Designing a minibinder against a Nif11-like leader peptide family protein

The chemical problem at this site was that oily and charged side chains lay side by side. A binder had to cover isoleucines and leucines while accommodating acids, an arginine and the exposed backbone of a loop. The target was a Nif11-like leader peptide family natural product from Cyanophyceae, possibly a single domain of it, and the binder was a helical protein of 77 residues. All structures and outcomes here were computed, and none was measured in an assay.

Target sequence: MDSKPLTGIELIDCARANAREGVATAAKLAGYGTEIDTFQQELQQACQDIGVEIHELNELIETPKTWPVPGFEVAPDSSSDL

Starting binder: SDEELANFLAILLRRSKVPKKGFRIIFRYLIRRSLRLAIRWVRKLFKYGFSYKDIMEMGKGLSPKDYREFEKVIAAQ

Folding the sequences together gives this model.
């Protein structure tokens, strides 16, 4: 039923929803069984595809407050704000 | 819920080094799940600096009927 591993945005959603339950639980629910390393690699890949680098599952619990400002890319000397 | 996921992904994209690419991927996902939710995201896309052409290209995966509805709503913005 849920044995197929999730990828992409679906994996991010599952990982986010289950992050507080721990990495082993999140991996199992995402369809990776006990393959925690594979789960983490695929989660990092999914985030990297949208340009976000994460190192651990707990980073998905964090809720940043603001939407990116459209003018950031037209001001190269301000790139450190990203 | 899809709306909570969409809001989370928008916040996560704040950390992105390629935010336009990330928005395209997320928007294509959202439009396949809920045209209403995708339409609500159009305002965010315009605020983020996407052009009308950019947004219409993201809708090319839709059926012809859904594409015309999408186009009508975008043109009304």
């Amino acid at each position: 039923m849920d044995s197929k591993p999730l990828t992409g945005i679906e994996l991010i959603d599952c990982a986010r929803a289950n992050a507080r339950e721990g990495v082993a639980t999140a991996a199992k629910l995402a369809g990776y069984g006990t393959e925690i390393d594979t789960f983490q690699q695929e989660l990092q890949q999914a985030c990297q595809d949208i340009g976000v680098e994460i190192h651990e599952l707990n980073e998905l619990i964090e809720t940043p407050k603001t939407w990116p400002v459209p003018g950031f890319e037209v001001a190269p000397d301000s790139s450190s704000d990203l | 819920s899809d709306e909570e996921l969409a809001n989370f992904l928008a916040i996560l994209l704040r950390r992105s080094k390629v935010p336009k690419k990330g928005f395209r991927i997320i928007f294509r996902y959202l439009i396949r799940r809920s045209l209403r939710l995708a339409i609500r995201w159009v305002r965010k896309l315009f605020k983020y600096g996407f052009s009308y052409k950019d947004i219409m290209e993201m809708g090319k995966g839709l059926s012809p009927k859904d594409y015309r509805e999408f186009e009508k709503v975008i043109a009304a913005q």

At the start, the binder's first helix lay against target residues including Ile9, Ile12, Arg16, Val52 and Leu60. The following loop hydrogen-bonded to the backbone of target Ile50 and Gly51, and the second helix reached Ile9, Glu10, Asp49 and Ile50. Each trial altered the best design so far, the current lead. Throughout, the changed residues are the binder's, and the residues they touch are the target's.

Trial 1. Val18Lys replaced a loop residue that grazed Ile50 and Gly51. Compared with the starting design, it was predicted to enhance affinity. The binder shifted, Lys18 settled against Gly51, and binder Lys21 reached Asp49. A flexible, charged side chain may have suited this edge of an acidic target better than valine. The change was carried forward.

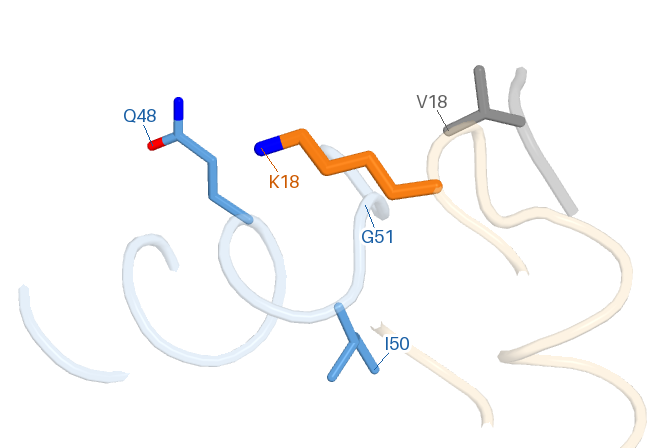
Val18Lys near target Gln48, Ile50 and Gly51, with the old binder laid onto the new pose, the old side chain gray, the new one orange and target residues blue. In every panel, a dashed line is a polar contact in that particular model; the description keeps to bonds found in a majority of the models.

Trial 2. Leu9Phe in the first helix came with Tyr48Ile in the third. Leu9 had only brushed Ile9, as Tyr48 had Trp67 and Pro70. Following these changes, the target was expected to be bound better than by the current lead. Phe9 rested on Ile9 and Asp13, Ile48 made no lasting contact, and binder Ile11 and Leu12 met Leu60 in a shifted pose. The larger ring plausibly filled space that leucine had left open, although neither change was tested alone. Both were kept.

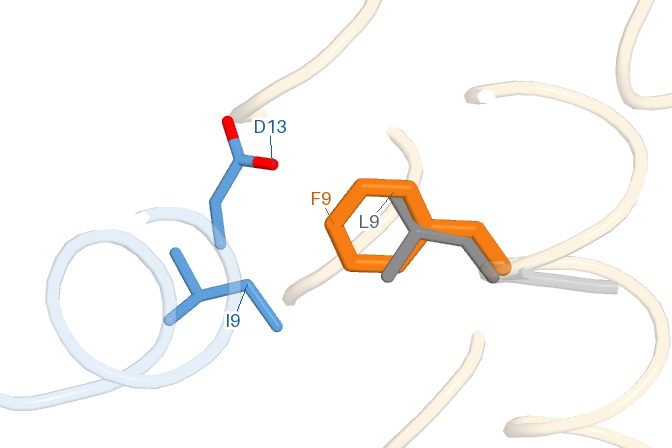
Leu9Phe beside target Ile9 and Asp13.

Trial 3. Leu12Ile was paired with Lys18Pro. Leu12, in the first helix, had nestled among Ile50, Val52 and Leu60, while Lys18 had touched Gly51 and hydrogen-bonded to the Gln48 backbone. The variant bound far worse, according to the prediction. Ile12 only skimmed Ile50 and Val52, and Pro18 lost steady contact. Isoleucine branches closer to the backbone and proline cannot donate a hydrogen bond, so either could have been responsible.

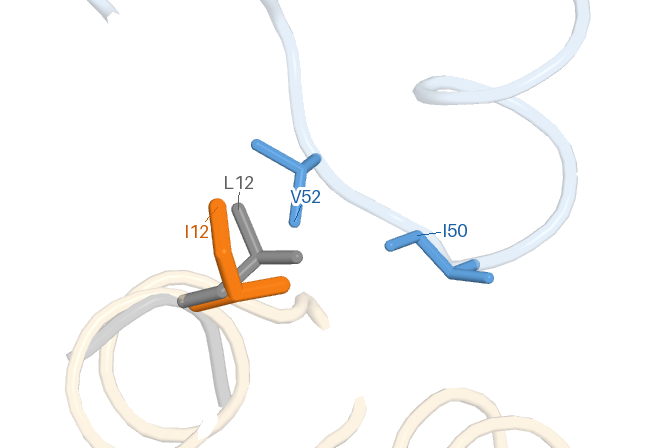
Leu12Ile near target Ile50 and Val52, with the old binder laid onto the new pose.

Trial 4. Next came Ile25Val and Tyr29Arg, both in the second helix. Ile25 had spanned Ile9 and Ile50, while Tyr29 had covered Ile9, Glu10 and Asp13 and hydrogen-bonded to Asp13. Relative to the current lead, computed affinity was sharply lowered. No reliable bound arrangement emerged. Arginine might seem a natural partner for two acids, but the pair probably gave up too much nonpolar cover over Ile9.

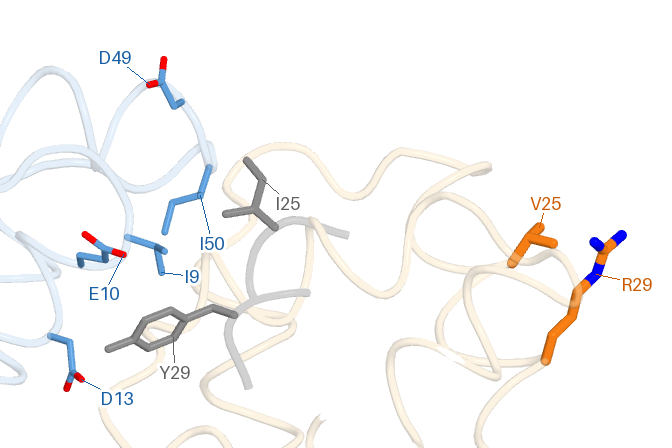
Tyr29Arg and Ile25Val laid onto the earlier pose, with target Ile9, Glu10, Asp13, Asp49 and Ile50.

Trial 5. Leu12Trp and Tyr29Val altered the leucine among Ile50, Val52 and Leu60 and the tyrosine over Ile9, Glu10 and Asp13. Together they were predicted to reduce affinity greatly. The binder could not be placed with confidence. Tryptophan may have been too bulky, and valine offered neither a ring nor a hydroxyl, but their effects could not be separated.

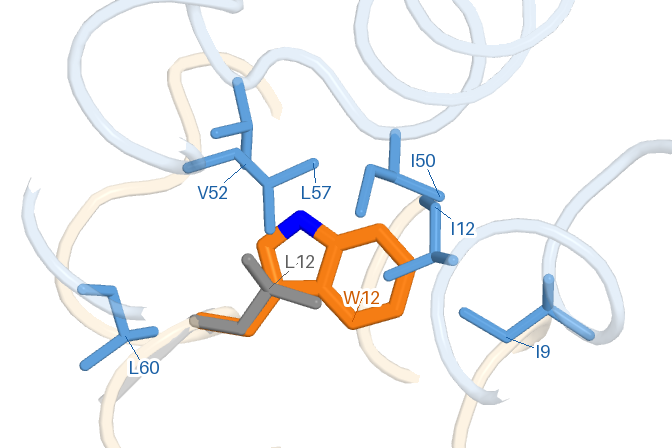
Leu12Trp laid onto the earlier pose, among target residues including Ile50, Val52 and Leu60.

Trial 6. Leu5Met and Phe8Leu both fell in the first helix, where Leu5 had touched Arg16, and Phe8 had touched Ile12, Arg16, Leu57 and Leu60. After these changes, the target was expected to be bound less well. Met5 lay against Asp13 instead, and Leu8 kept the ring's partners except Ile12. A new salt bridge from binder Glu4 to Arg16 apparently did not compensate for what the pair gave up.

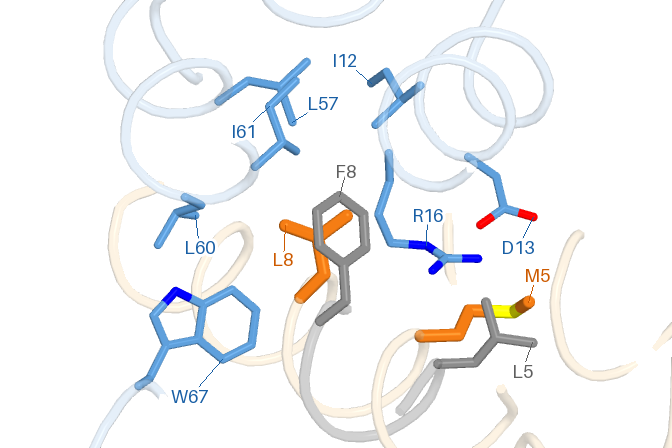
Phe8Leu and Leu5Met, with target residues including Ile12, Asp13, Arg16, Leu57 and Leu60.

Trial 7. Phe9Trp accompanied Tyr29Arg, replacing two rings that had both rested on Ile9 and Asp13. This variant bound far worse in the model. Its placement was too uncertain to read contacts from. Crowding at position 9, loss of the tyrosine, or both could have explained the result.

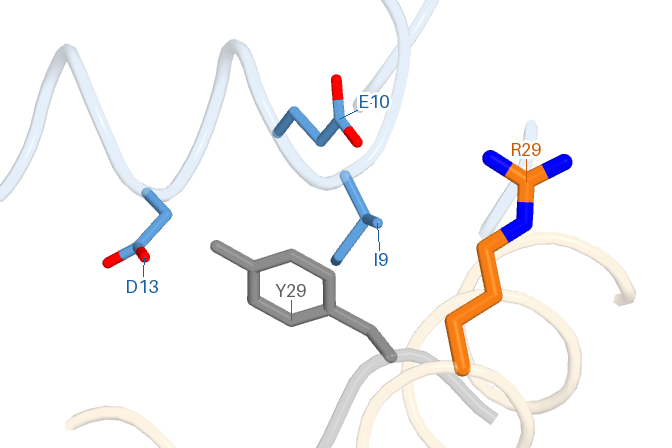
Tyr29Arg laid onto the earlier pose, near target Ile9, Glu10 and Asp13.

Trial 8. Lys21Phe and Ile26Asp changed the second helix. Lys21 had leaned on Asp49 and hydrogen-bonded to its backbone, while Ile26 had just reached Ile9. Predicted affinity fell steeply. No dependable complex was found. Removing a positive charge and adding a negative one probably suited this acidic surface poorly, and aspartate may also have weakened the helix.

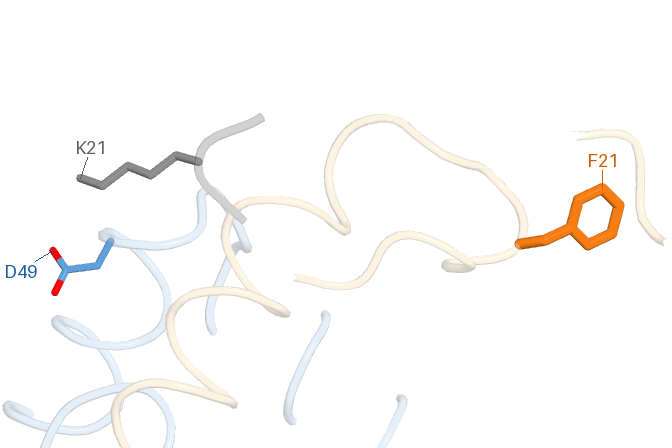
Lys21Phe laid onto the earlier pose, beside target Asp49.

Trial 9. Phe9Gln alone replaced the ring against Ile9 and Asp13. Compared with the current lead, it was predicted to reduce affinity severely. The binder no longer had a well-defined position. Because this was a single change, it suggested that position 9 needed a hydrophobic side chain, for which a polar amide was a poor substitute.

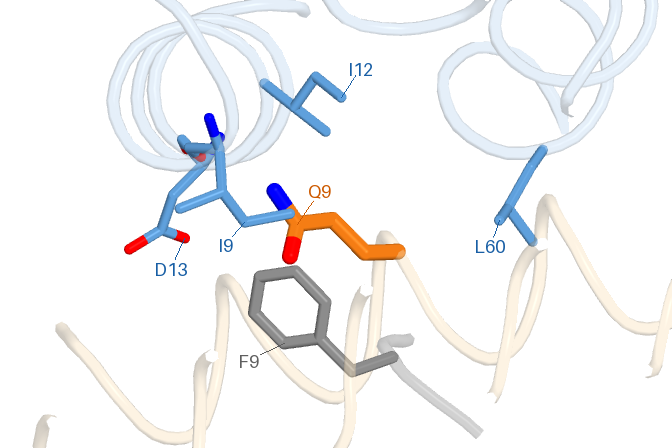
Phe9Gln laid onto the earlier pose, with target Ile9, Ile12, Asp13 and Leu60.

Trial 10. Glu3Tyr changed a first-helix residue that had no steady contact with the target. Following it, the target was expected to be bound much more weakly. Tyr3 made no lasting contact either, but the binder moved, and its Phe8, Phe9 and Ile11 lost Leu57, Asp13 and Leu60, respectively, as other contacts formed. The contacts did not explain so large an effect.

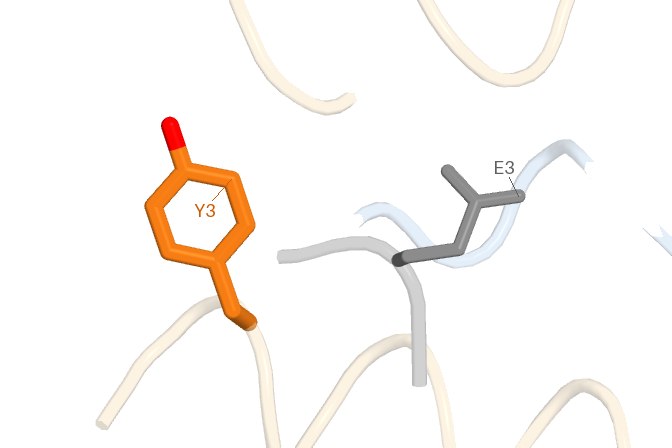
Glu3Tyr, with the old binder laid onto the new pose and no target residue close enough to draw.

Trial 11. Gly22Ile added a side chain in the second helix where glycine had lightly touched Ile50. The variant bound worse, as modelled. Ile22 did press against Ile50, but the pose shifted, and binder Ile11 and Leu12 lost Leu60. The added bulk may have levered the first helix away, buying one contact at the expense of others.

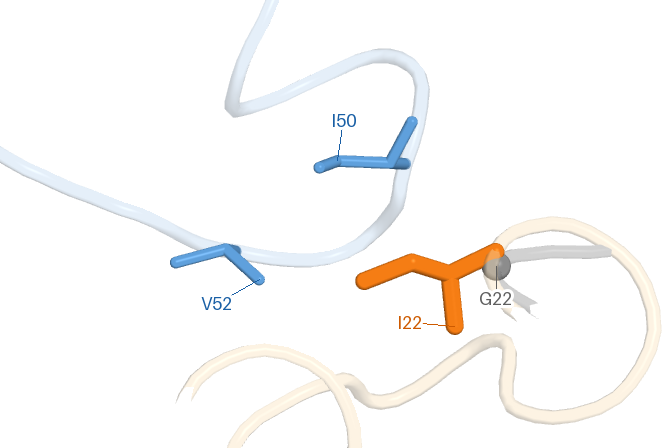
Gly22Ile near target Ile50 and Val52, with the old binder laid onto the new pose.

Trial 12. Leu5Val was combined with Tyr29Arg. Leu5 had lain against Arg16, and Tyr29 across Ile9, Glu10 and Asp13. Relative to the current lead, computed affinity was greatly lowered. The model settled on no trustworthy pose. Arg29 had now fared badly alongside three different changes, which cast suspicion on it without isolating it.

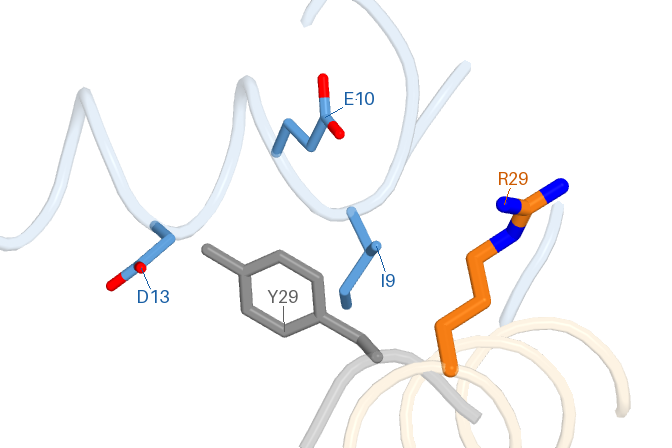
Tyr29Arg laid onto the earlier pose, beside target Ile9, Glu10 and Asp13.

Trial 13. Glu3Tyr returned, together with Arg40Tyr in the third helix, and neither original residue had steadily touched the target. The pair was predicted to enhance affinity. Neither tyrosine made lasting contact, while binder Leu5 gained Asp13 and several other first-helix contacts lapsed. Since Glu3Tyr alone had fared badly on the same lead, Arg40Tyr made the difference, by itself or in combination, though the contacts did not show how. Both changes were carried forward.

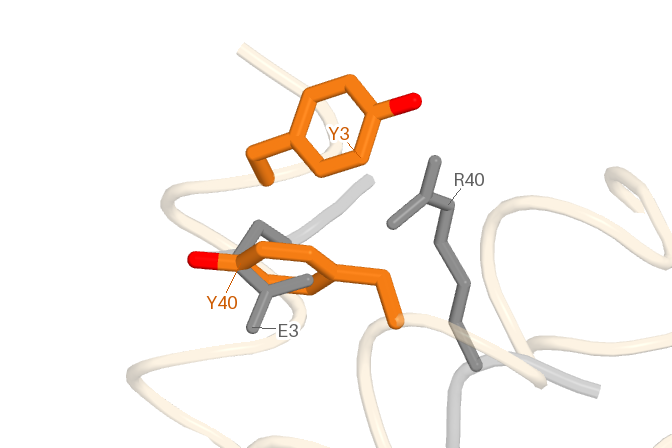
Glu3Tyr and Arg40Tyr, with no target residue close enough to draw.

Trial 14. Phe8Val and Arg15Met altered the first helix, where Phe8 now touched Ile12, Arg16, Leu60 and Glu62, and Arg15 lay against Trp67. Afterwards, the target was expected to be bound far worse than by the current lead. Met15 kept Trp67 and added Val52, but Val8 retained only Arg16 in a shifted pose. The lost ring seemed the likelier cause, in keeping with trial 6, although both trials involved a second change.

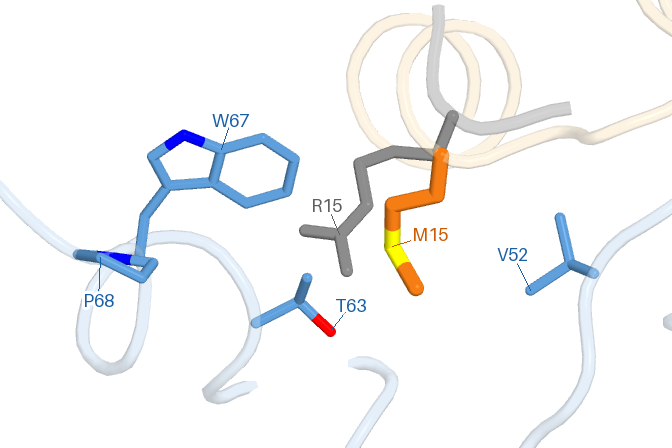
Arg15Met, with target Val52, Thr63, Trp67 and Pro68.

Trial 15. Lys18Leu and Tyr29Ile replaced the loop lysine against Gly51 and the tyrosine hydrogen-bonded to Asp13. The variant bound much worse in the prediction. Leu18 still met Gly51, but Ile29 held only Ile9, and the salt bridge from binder Arg33 to Asp13 disappeared. Hydrophobic contact alone seemed insufficient at position 29, though losing the lysine's charge may also have mattered.

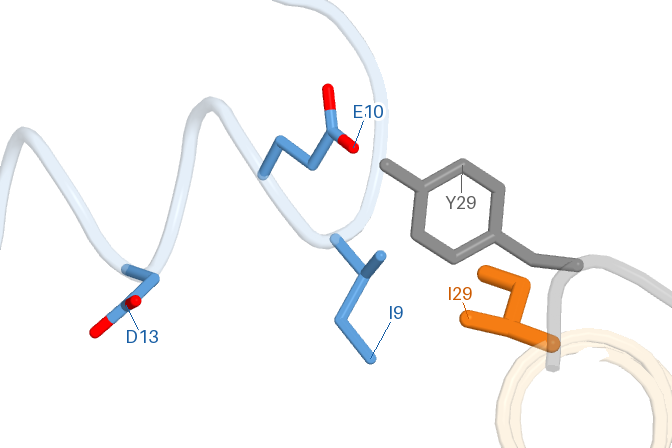
Tyr29Ile near target Ile9, Glu10 and Asp13.

Trial 16. Leu12Tyr alone changed the leucine that now touched Ile50, Val52 and Trp67. Relative to the current lead, modelled affinity was sharply lowered. Tyr12 reached Ile50, Val52, Ile54 and Leu60 but not Trp67, and binder Lys21 lost Asp49. A larger ring with a polar hydroxyl probably fitted this oily patch poorly, however many neighbours it touched.

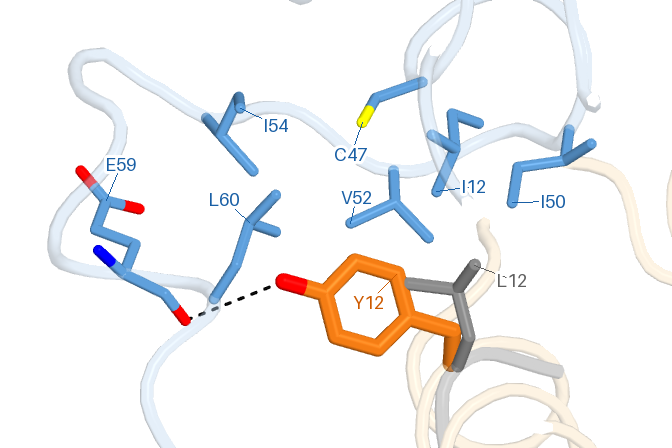
Leu12Tyr among target residues including Ile50, Val52, Ile54 and Leu60.

Trial 17. Glu4His came with Tyr29Asn. Glu4, in the first helix, had grazed Glu62, and Tyr29 had covered Ile9, Glu10 and Asp13. The pair was predicted to reduce affinity greatly. No convincing bound structure resulted. Asparagine can form hydrogen bonds but probably lacked the tyrosine's reach and surface, although His4 could not be excluded as a cause.

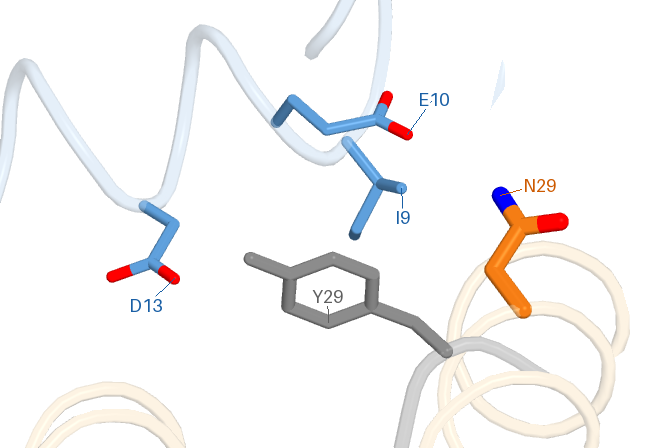
Tyr29Asn laid onto the earlier pose, near target Ile9, Glu10 and Asp13.

The best design overall was that of trial 13, carrying Glu3Tyr, Leu9Phe, Val18Lys, Arg40Tyr and Tyr48Ile. It was predicted to bind far better than the start, with a confidently modelled interface.

Final binder: SDYELANFFAILLRRSKKPKKGFRIIFRYLIRRSLRLAIYWVRKLFKIGFSYKDIMEMGKGLSPKDYREFEKVIAAQ

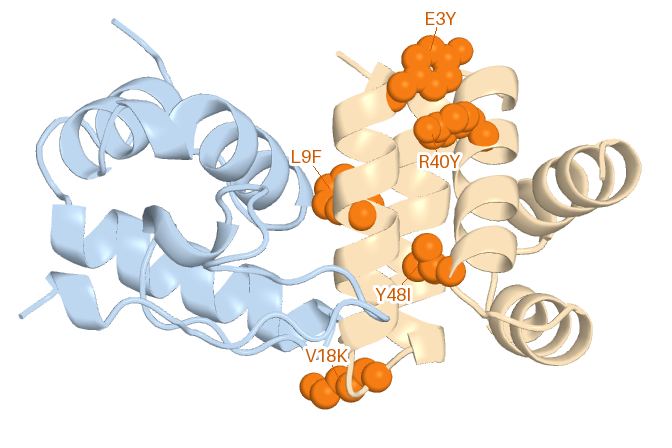
The whole final complex, with the target pale blue, the binder pale orange and side chains that differ from the start as orange spheres.

What the predictions favored for this target was a closely fitted hydrophobic core with polar edges. On the binder's first helix, that meant Phe8 against target Ile12, Arg16 and Leu60, Phe9 against Ile9 and Ile12, and Leu12 against Ile50, Val52 and Trp67. Binder Leu5 flanked them at target Asp13 and Arg16, as did Ile11 and Arg15 at Trp67. In the loop, binder Ser16 and Lys17 hydrogen-bonded to the target's backbone, and lysine was preferred to valine at 18.

On the second helix, the favored design set Lys21 beside target Asp49, Ile25 across Ile9 and Ile50, and Arg33 in a salt bridge with Asp13. Binder Tyr29 supplied both a ring over Ile9 and a hydrogen bond to Asp13, and every variant lacking it scored far lower, though always with a second change. The predictions argued most directly against glutamine at binder position 9, tyrosine at 12, isoleucine at 22, and tyrosine at 3 without its partner at 40. Less directly, they discouraged shrinking Phe8 or making the second helix more acidic.